# Antibody edits against a Tol-Pal system-associated acyl-CoA thioesterase

A glutamate on an exposed strand marks the site addressed here on the Tol-Pal system-associated acyl-CoA thioesterase of a Gammaproteobacteria bacterium. The binder is an antibody Fv, numbered sequentially along each chain. All structures are predicted, and every binding outcome is computed from their interfaces rather than measured.

Target: MSKVHRCRDLDIFVFVEDTDFQGIVYHANYLKYFERARSSCLKDLDISQSEEIAVGKVFIIKTINIEFVKPAKIEDNLVVSSEIEYSSNARLFFHQQIKRKESDDIICSGKVEVCFYDQNKDKPVAFPKKLLKVFKNE

Starting design: VH: QVQLVQSGAEVKKPGSSVKVSCKASGYTFTEDKTHWVRQAPGQGLEWMGWIKAGSGTTQYNEKFKGRVTITADKSTSTAYMELSSLRSEDTAVYYCARQGISITYWGQGTTVTVSS VL: DIQMTQSPSSLSASVGDRVTITCKASQNIYKFLAWYQQKPGKAPKSLISSGGDLQSGVPSRFSGSGSGTDFTLTISSLQPEDFATYFCQQQFDTTLTFGQGTKVEIK

This is the structural model for those sequences.
Amino acid sequence: MSKVHRCRDLDIFVFVEDTDFQGIVYHANYLKYFERARSSCLKDLDISQSEEIAVGKVFIIKTINIEFVKPAKIEDNLVVSSEIEYSSNARLFFHQQIKRKESDDIICSGKVEVCFYDQNKDKPVAFPKKLLKVFKNE
Amino acid sequence: QVQLVQSGAEVKKPGSSVKVSCKASGYTFTEDKTHWVRQAPGQGLEWMGWIKAGSGTTQYNEKFKGRVTITADKSTSTAYMELSSLRSEDTAVYYCARQGISITYWGQGTTVTVSS
Amino acid sequence: DIQMTQSPSSLSASVGDRVTITCKASQNIYKFLAWYQQKPGKAPKSLISSGGDLQSGVPSRFSGSGSGTDFTLTISSLQPEDFATYFCQQQFDTTLTFGQGTKVEIK
Repeated sequence: MSKVHRCRDLDIFVFVEDTDFQGIVYHANYLKYFERARSSCLKDLDISQSEEIAVGKVFIIKTINIEFVKPAKIEDNLVVSSEIEYSSNARLFFHQQIKRKESDDIICSGKVEVCFYDQNKDKPVAFPKKLLKVFKNE
Repeated sequence: QVQLVQSGAEVKKPGSSVKVSCKASGYTFTEDKTHWVRQAPGQGLEWMGWIKAGSGTTQYNEKFKGRVTITADKSTSTAYMELSSLRSEDTAVYYCARQGISITYWGQGTTVTVSS
Repeated sequence: DIQMTQSPSSLSASVGDRVTITCKASQNIYKFLAWYQQKPGKAPKSLISSGGDLQSGVPSRFSGSGSGTDFTLTISSLQPEDFATYFCQQQFDTTLTFGQGTKVEIK
């Protein structure tokens, strides 16, 4: 069947710095909230991006599809939910949503295609084994 | 492997209640909503309610409010649906379903027959 | 509450035919719509999520399109194993509402 991993939800409090002059969260900042959630998920799986960077390997976004539904406002409490879908040893998809915590309204939804890249060899490589083990059936 | 395994078929008398279990595995049970959906013979799918096991928060279809109780046991990763004051029109297959971020997985279904 | 109106209620088609099933939401649900296939005696099976995201293991002859209020499931070349009832389901709010279903029969 499909191989998925449900990440722990990440709470976000919207600060003044996140908002534009209209008092709503600027579009690009939702992408930052998504990134924090992905990084938190990898950390929970005992994957250190700084250690991978030290040996020249990085996670990169290949594509992102995003739908903006409702604006978030200053001092909103948001929840970023994330789920990793296994596609191959070289390709994962993060399915992510941001909801307002109290009302459960969808604020923003995204699908993020992620690859793992070796900067020294200048090519894509298989994800770390710690990550791939999450999807293996054993 | 996301898997939802439901308790076995039940035959019940009118006026009694039924409690169906749904044991989840292969995902973080506490983060996702677990829904209950029923299907009467030859009919469509009818949503009954959901629980988020981590918080205990529930929402019910108003049609069933007062008769349905949805609970969860985090330690066994099991959701339960109890329907009281059963009538013949409650005869249906009862499904649990895990609503993920985009993908929904279903249990195998539990047939509940209400007859006198 | 979001209501899902599905049509037709049933259809008959031959192997190889292109089949189109429509689903209409009572309000804007953006792309948040799923399609399911259900065979007799079985639980529903997820085909498509988010309006057009084909699930793993689903044949490429299945496709979903649309956004807003109007959505379409298309089977480009009907096969004998596609005999089933198909349901749409909105993924927009916290409740699950389903279309009434479309029974596809092979002539």

That glutamate is target E83, which lies against heavy-chain CDR-H3. CDR-H1 faces target R6 and D9, while light-chain aromatics cover target V69 and I106. The starting design is the first lead.

## Trial 1: heavy-chain K33I and light-chain K31E/Q91E

Heavy-chain K33 forms a salt bridge with target D104, near target K99. Light-chain K31 and Q91 graze target E67 and I106, respectively. The variant is predicted to bind much worse than the current lead. It has no reliable pose, so its contacts are unknown. Removing a salt bridge and placing an acid near target E67 are plausible costs.

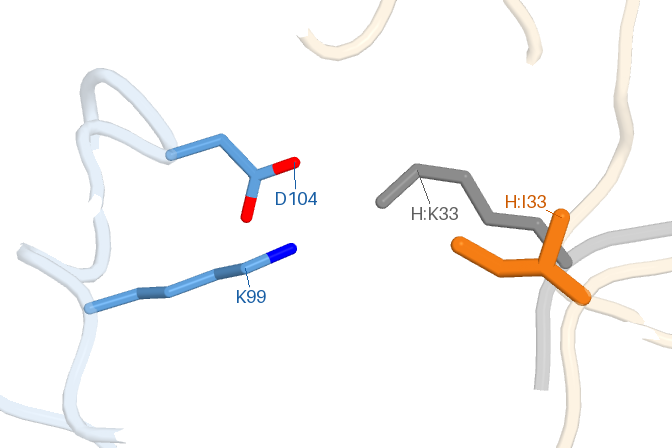
Heavy-chain K33I, laid onto the earlier pose near target K99 and D104, with the old side chain gray, the new one orange and target residues blue. Dashes in these pictures mark polar contacts in a single prediction; the text follows the consensus of the predictions, so the two can differ.

## Trial 2: heavy-chain K52R and light-chain F32Y/F92Y

Heavy-chain K52 brushes target D9. Light-chain F32 rests on target E67, V69, I106 and S109, and light-chain F92 on V69. This combination underperforms in silico. Heavy-chain R52 finds no stable partner. Light-chain Y32 hydrogen-bonds to target S109 but leaves E67, while light-chain Y92 only skims the surface. The added hydrogen bond may not repay the looser packing.

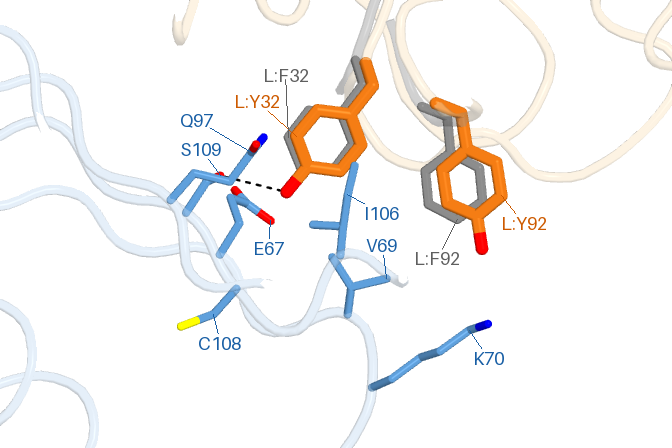
Light-chain F32Y/F92Y with target E67, V69, K70, I106 and S109.

## Trial 3: light-chain Y30G/F32Y

Both original CDR-L1 rings lie against target E67 and V69. The edited design is less likely to bind, by the model. Light-chain G30 offers no lasting contact, light-chain Y32 again trades target E67 for a bond to S109, and light-chain D53 loses its salt bridge with target K111. Glycine probably leaves too much of the patch uncovered.

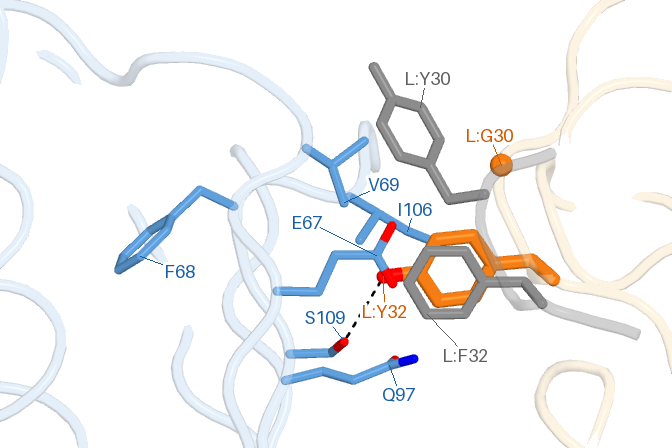
Light-chain Y30G/F32Y with target E67, V69, I106 and S109.

## Trial 4: heavy-chain G26A/S102I

Heavy-chain G26 lightly touches target V4, and heavy-chain S102 hydrogen-bonds to target H95. The pair is predicted to bind better, and both edits enter the current lead. Heavy-chain I102 packs against target V4, E83 and H95, with a backbone hydrogen bond to E83. Heavy-chain K52 also gains a salt bridge with target D104. Since heavy-chain A26 makes no consistent contact, the isoleucine's added nonpolar surface is the likelier explanation.

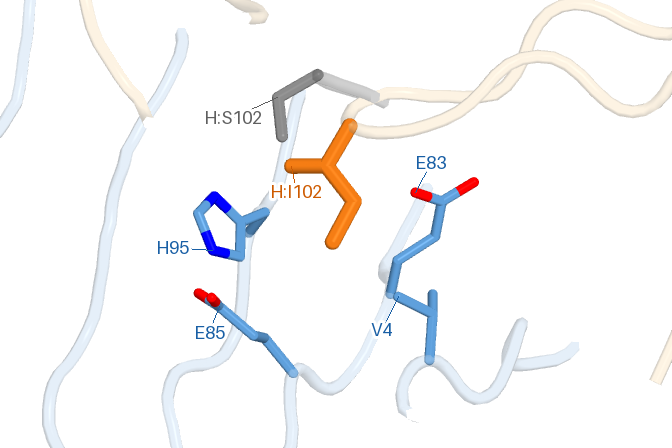
Heavy-chain S102I with target V4, E83, E85 and H95.

## Trial 5: heavy-chain D32N/I102D and light-chain Y30R

Heavy-chain D32 pairs with target R6, heavy-chain I102 covers target V4, E83 and H95, and light-chain Y30 covers target E67 and V69. The model predicts worse binding. The pose shifts, and heavy-chain N32 touches target R6 without a salt bridge. Heavy-chain D102 retains only target H95, putting an acid near E83 and E85. These changes apparently outweigh a new salt bridge between light-chain R30 and target E67.

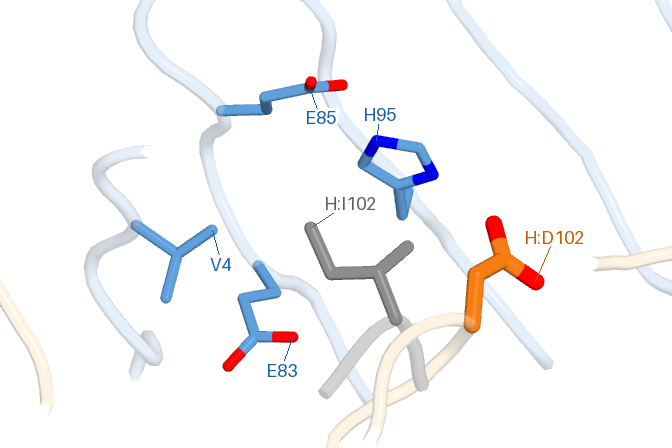
Heavy-chain I102D with target V4, E83, E85 and H95.

## Trial 6: heavy-chain E31K/I102L and light-chain Y30E

Heavy-chain E31 sits near the like charge of target D9, heavy-chain I102 reaches target V4, and light-chain Y30 lies on target E67 and V69. In silico, the variant underperforms the current lead. Heavy-chain K31 gains a salt bridge with target D11, but heavy-chain L102 packs on target E85 and H95 and misses V4. Light-chain E30 merely grazes target V69. Lost packing in both chains may be responsible.

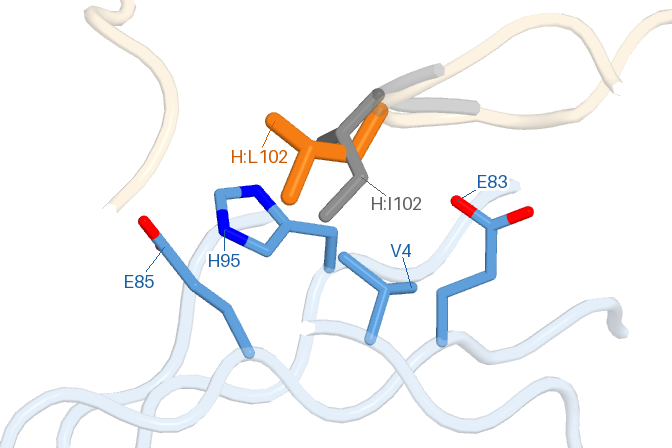
Heavy-chain I102L with target V4, E83, E85 and H95.

## Trial 7: heavy-chain I102V and light-chain K31R

Heavy-chain I102 packs against target V4, E83 and H95, while light-chain K31 brushes target E67 and S109. Predicted binding is about the same, and the current lead stays. Heavy-chain V102, β-branched like isoleucine, keeps target V4, H95 and the backbone bond to E83. Light-chain R31 pairs with target E67. Either both edits are nearly neutral, or the salt bridge offsets valine's smaller surface.

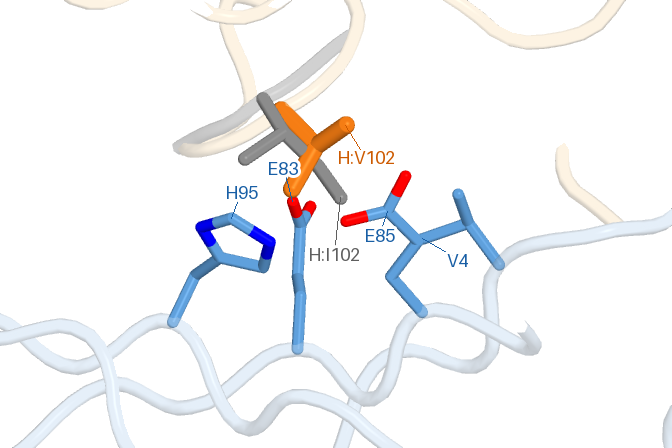
Heavy-chain I102V with target V4, E83, E85 and H95.

## Trial 8: heavy-chain I101L and light-chain D53K/F92W

Heavy-chain I101 spans target S81 to E83 and H95 to Q97. Light-chain D53 pairs with target K111, and light-chain F92 touches target V69. By the model, this variant is far less likely to bind. Heavy-chain L101 loses target H95, and light-chain K53 turns attraction to target K111 into likely repulsion. Light-chain W92 extends to target K70 and I106, evidently without compensating.

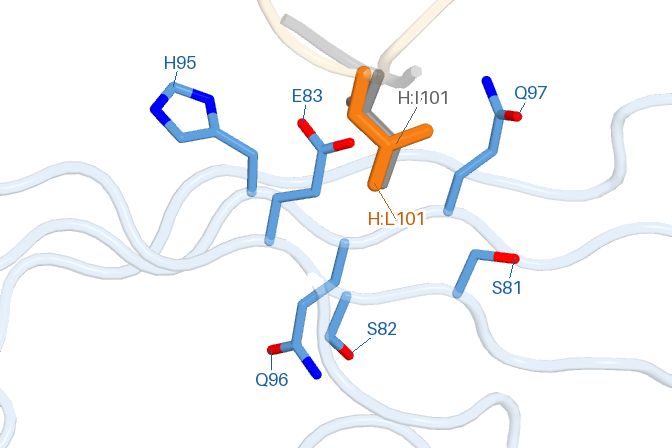
Heavy-chain I101L with target S81, S82, E83, H95, Q96 and Q97.

## Trial 9: heavy-chain I101L/Y105W and light-chain F32I

Heavy-chain I101 bridges the same strands, heavy-chain Y105 skims target V4, and light-chain F32 covers target V69, I106 and S109. The result is worse predicted binding. Heavy-chain L101 loses target H95 and Q96, heavy-chain W105 only brushes target S2, and light-chain I32 keeps just target I106. All three edits preserve hydrophobic character, which suggests that shape matters too.

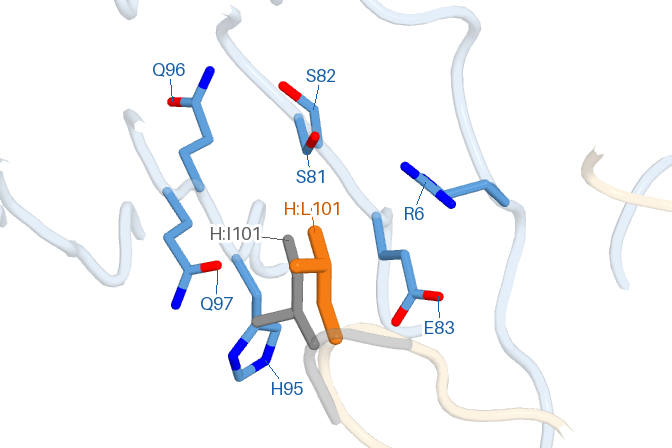
Heavy-chain I101L with target R6, S81 to E83 and H95 to Q97.

## Trial 10: heavy-chain E31N/I103S

Heavy-chain E31 lies near acidic target D9, and heavy-chain I103 makes slight contact with target E83. This design outperforms the current lead in silico and replaces it, carrying both edits forward. Heavy-chain N31 hydrogen-bonds to target D9 and packs on V79. Heavy-chain S103 bonds to target E83 through both backbone and side chain. Neutral hydrogen-bond donors plausibly suit these carboxylates better than an acid or a hydrocarbon does.

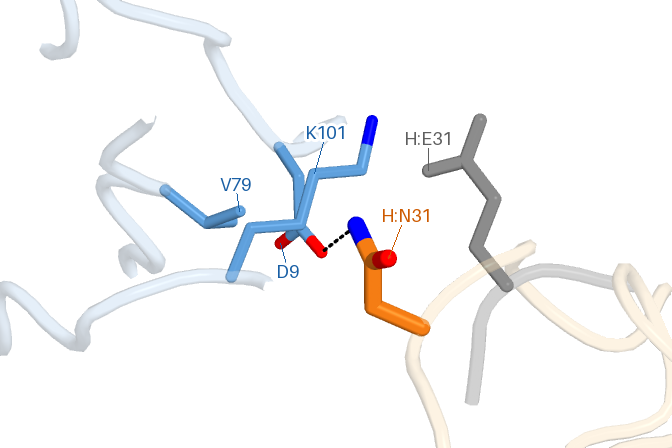
Heavy-chain E31N with target D9, V79 and K101.

## Trial 11: heavy-chain S103K and light-chain F32N/F92T

Heavy-chain S103 hydrogen-bonds to target E83. Light-chain F32 and F92 share target V69, the former also covering I106 and S109. Binding is predicted to be far worse. None of the new residues holds a contact, even the lysine that might have paired with target E83. Weakening the heavy-chain and light-chain footholds together probably explains the size of the drop.

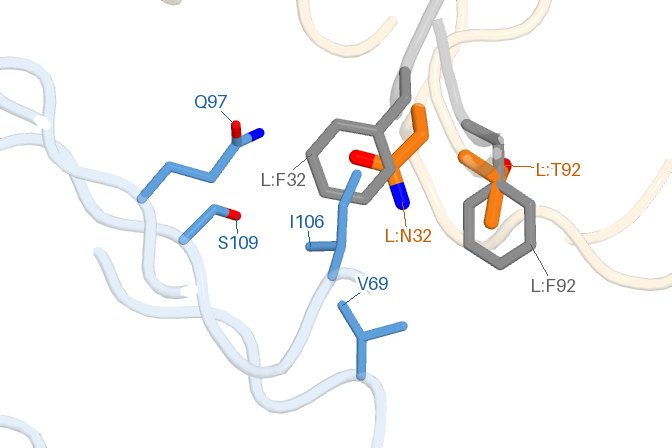
Light-chain F32N/F92T with target V69, Q97, I106 and S109.

## Trial 12: heavy-chain N31E/I102S

These edits restore starting residues where heavy-chain N31 bonds to target D9 and heavy-chain I102 packs on target V4, E83, E85 and H95. The reversion underperforms in silico. Heavy-chain E31 contacts target R6, R8 and D9, but again brings like charges together. Heavy-chain S102 bonds to target E83 yet abandons V4 and E85, and heavy-chain S103 loses its backbone bond. The new polar contacts seem a poor exchange.

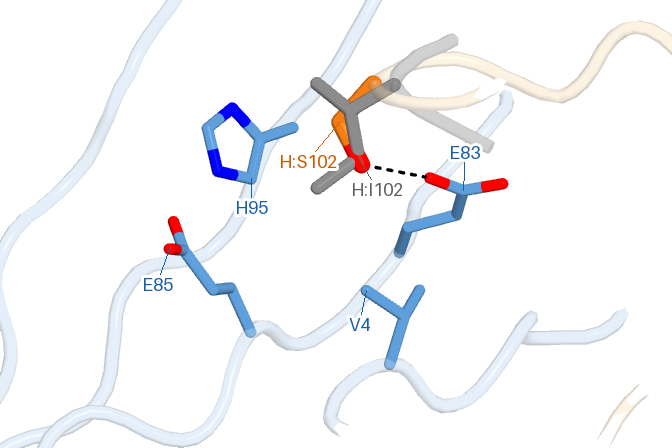
Heavy-chain I102S with target V4, E83, E85 and H95.

## Trial 13: heavy-chain K52R and light-chain F32Y/D53F

Heavy-chain K52 and light-chain D53 form salt bridges with target D104 and K111, respectively, and light-chain F32 covers target V69, I106 and S109. The model rates binding as less likely. Heavy-chain R52 keeps its bridge, while light-chain F53 exchanges its own for packing on target E85. Light-chain Y32 bonds to target S109 but leaves V69, and heavy-chain N31 loses its bond to target D9. The tyrosine is a suspect, having also shed packing in trials 2 and 3.

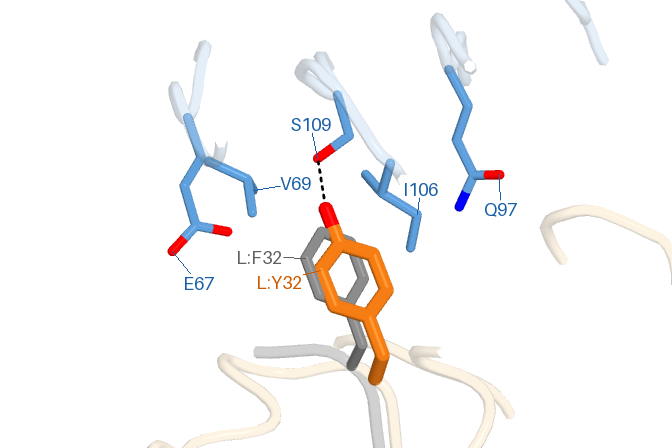
Light-chain F32Y with target E67, V69, Q97, I106 and S109.

## Trial 14: heavy-chain N31L and light-chain F32I

Heavy-chain N31 contacts target D9 and V79, and light-chain F32 spans target V69, I106 and S109. The variant is predicted to bind worse. Heavy-chain L31, whose side chain cannot hydrogen-bond, rests on target R6 instead. Light-chain I32 again reaches only target I106, suggesting that a branched chain cannot replace the broad ring.

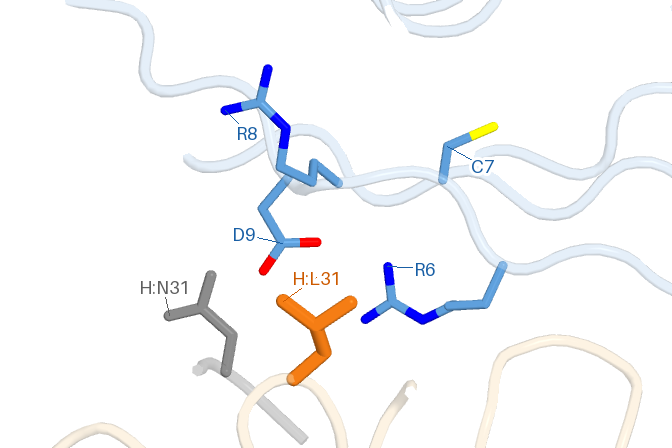
Heavy-chain N31L with target R6, C7, R8 and D9, the old binder laid onto the new pose.

## Trial 15: heavy-chain Q99F and light-chain D53F/F92Y

Heavy-chain Q99 has no persistent target contact, light-chain D53 pairs with target K111, and light-chain F92 packs on target V69. The variant is more likely to bind, by the model, and becomes the current lead with all three edits. Heavy-chain F99 still has no target partner, light-chain F53 packs on target E85, and light-chain Y92 retains target V69. These contacts do not readily explain the gain. Both light-chain edits previously underperformed alongside light-chain F32Y and heavy-chain K52R, so their effects may depend on context.

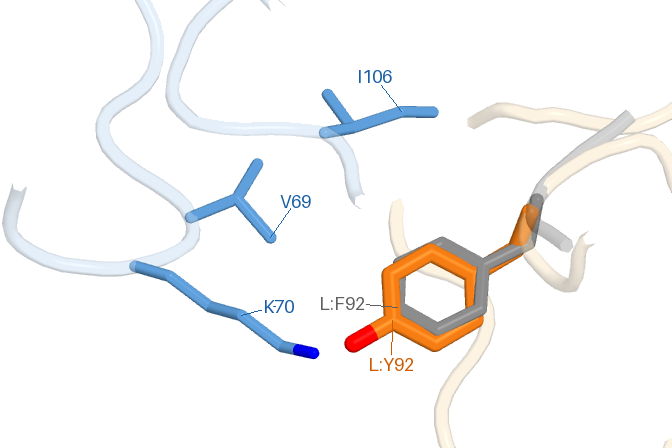
Light-chain F92Y with target V69, K70 and I106.

## Trial 16: light-chain Y30F/S56T

Light-chain Y30 lies on target E67 and V69, and light-chain S56 on target K3. Predicted binding is essentially unchanged, so the current lead remains. Light-chain F30 keeps the same partners, while light-chain T56 only grazes target K3. The ring at light-chain position 30 appears to matter more than its hydroxyl.

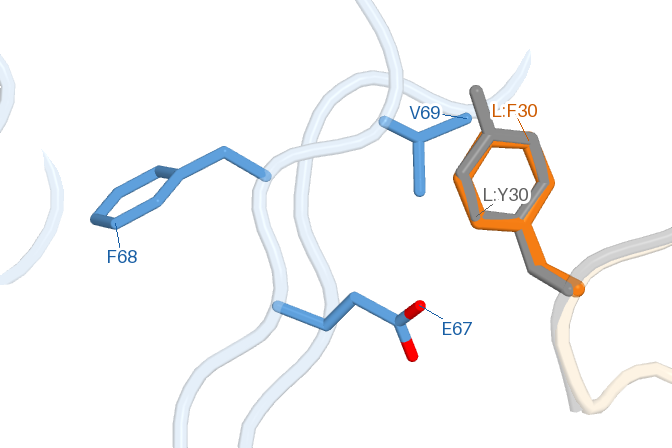
Light-chain Y30F with target E67, F68 and V69.

## What the predictions favor at this site

The best design comes from trial 15 and carries heavy-chain G26A/E31N/Q99F/S102I/I103S and light-chain D53F/F92Y. Its interface is confidently modelled, and it is predicted to bind far better than the start.

Final design: VH: QVQLVQSGAEVKKPGSSVKVSCKASAYTFTNDKTHWVRQAPGQGLEWMGWIKAGSGTTQYNEKFKGRVTITADKSTSTAYMELSSLRSEDTAVYYCARFGIISTYWGQGTTVTVSS VL: DIQMTQSPSSLSASVGDRVTITCKASQNIYKFLAWYQQKPGKAPKSLISSGGFLQSGVPSRFSGSGSGTDFTLTISSLQPEDFATYFCQQQYDTTLTFGQGTKVEIK

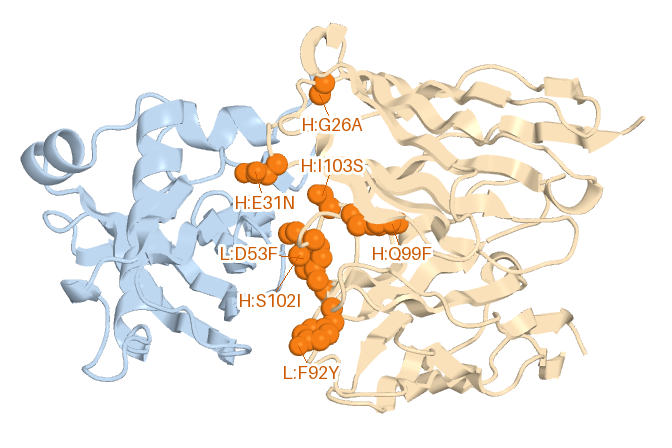
The final complex, with the target pale blue, the binder pale orange and side chains that differ from the start as orange spheres.

Because every trial combines edits, individual preferences remain inferences. The predictions favor a CDR-H3 that grips target E83 with backbone hydrogen bonds and covers the surrounding strands. That means isoleucine at heavy-chain 101, isoleucine or perhaps valine at heavy-chain 102 to reach target V4 and H95, and a small donor such as serine at heavy-chain 103. Nearby, they favor asparagine at heavy-chain 31 for target D9, an acid at heavy-chain 32 for target R6, and lysines at heavy-chain 33 and 52 for target D104.

Over target V69, the predictions favor aromatic rings at light-chain 30, 32 and 92, specifically phenylalanine at 32, which also covers target I106. They weigh against leucine at heavy-chain 101 or 102, like charges facing target D9 or K111, and giving up close packing for an extra hydrogen bond or salt bridge.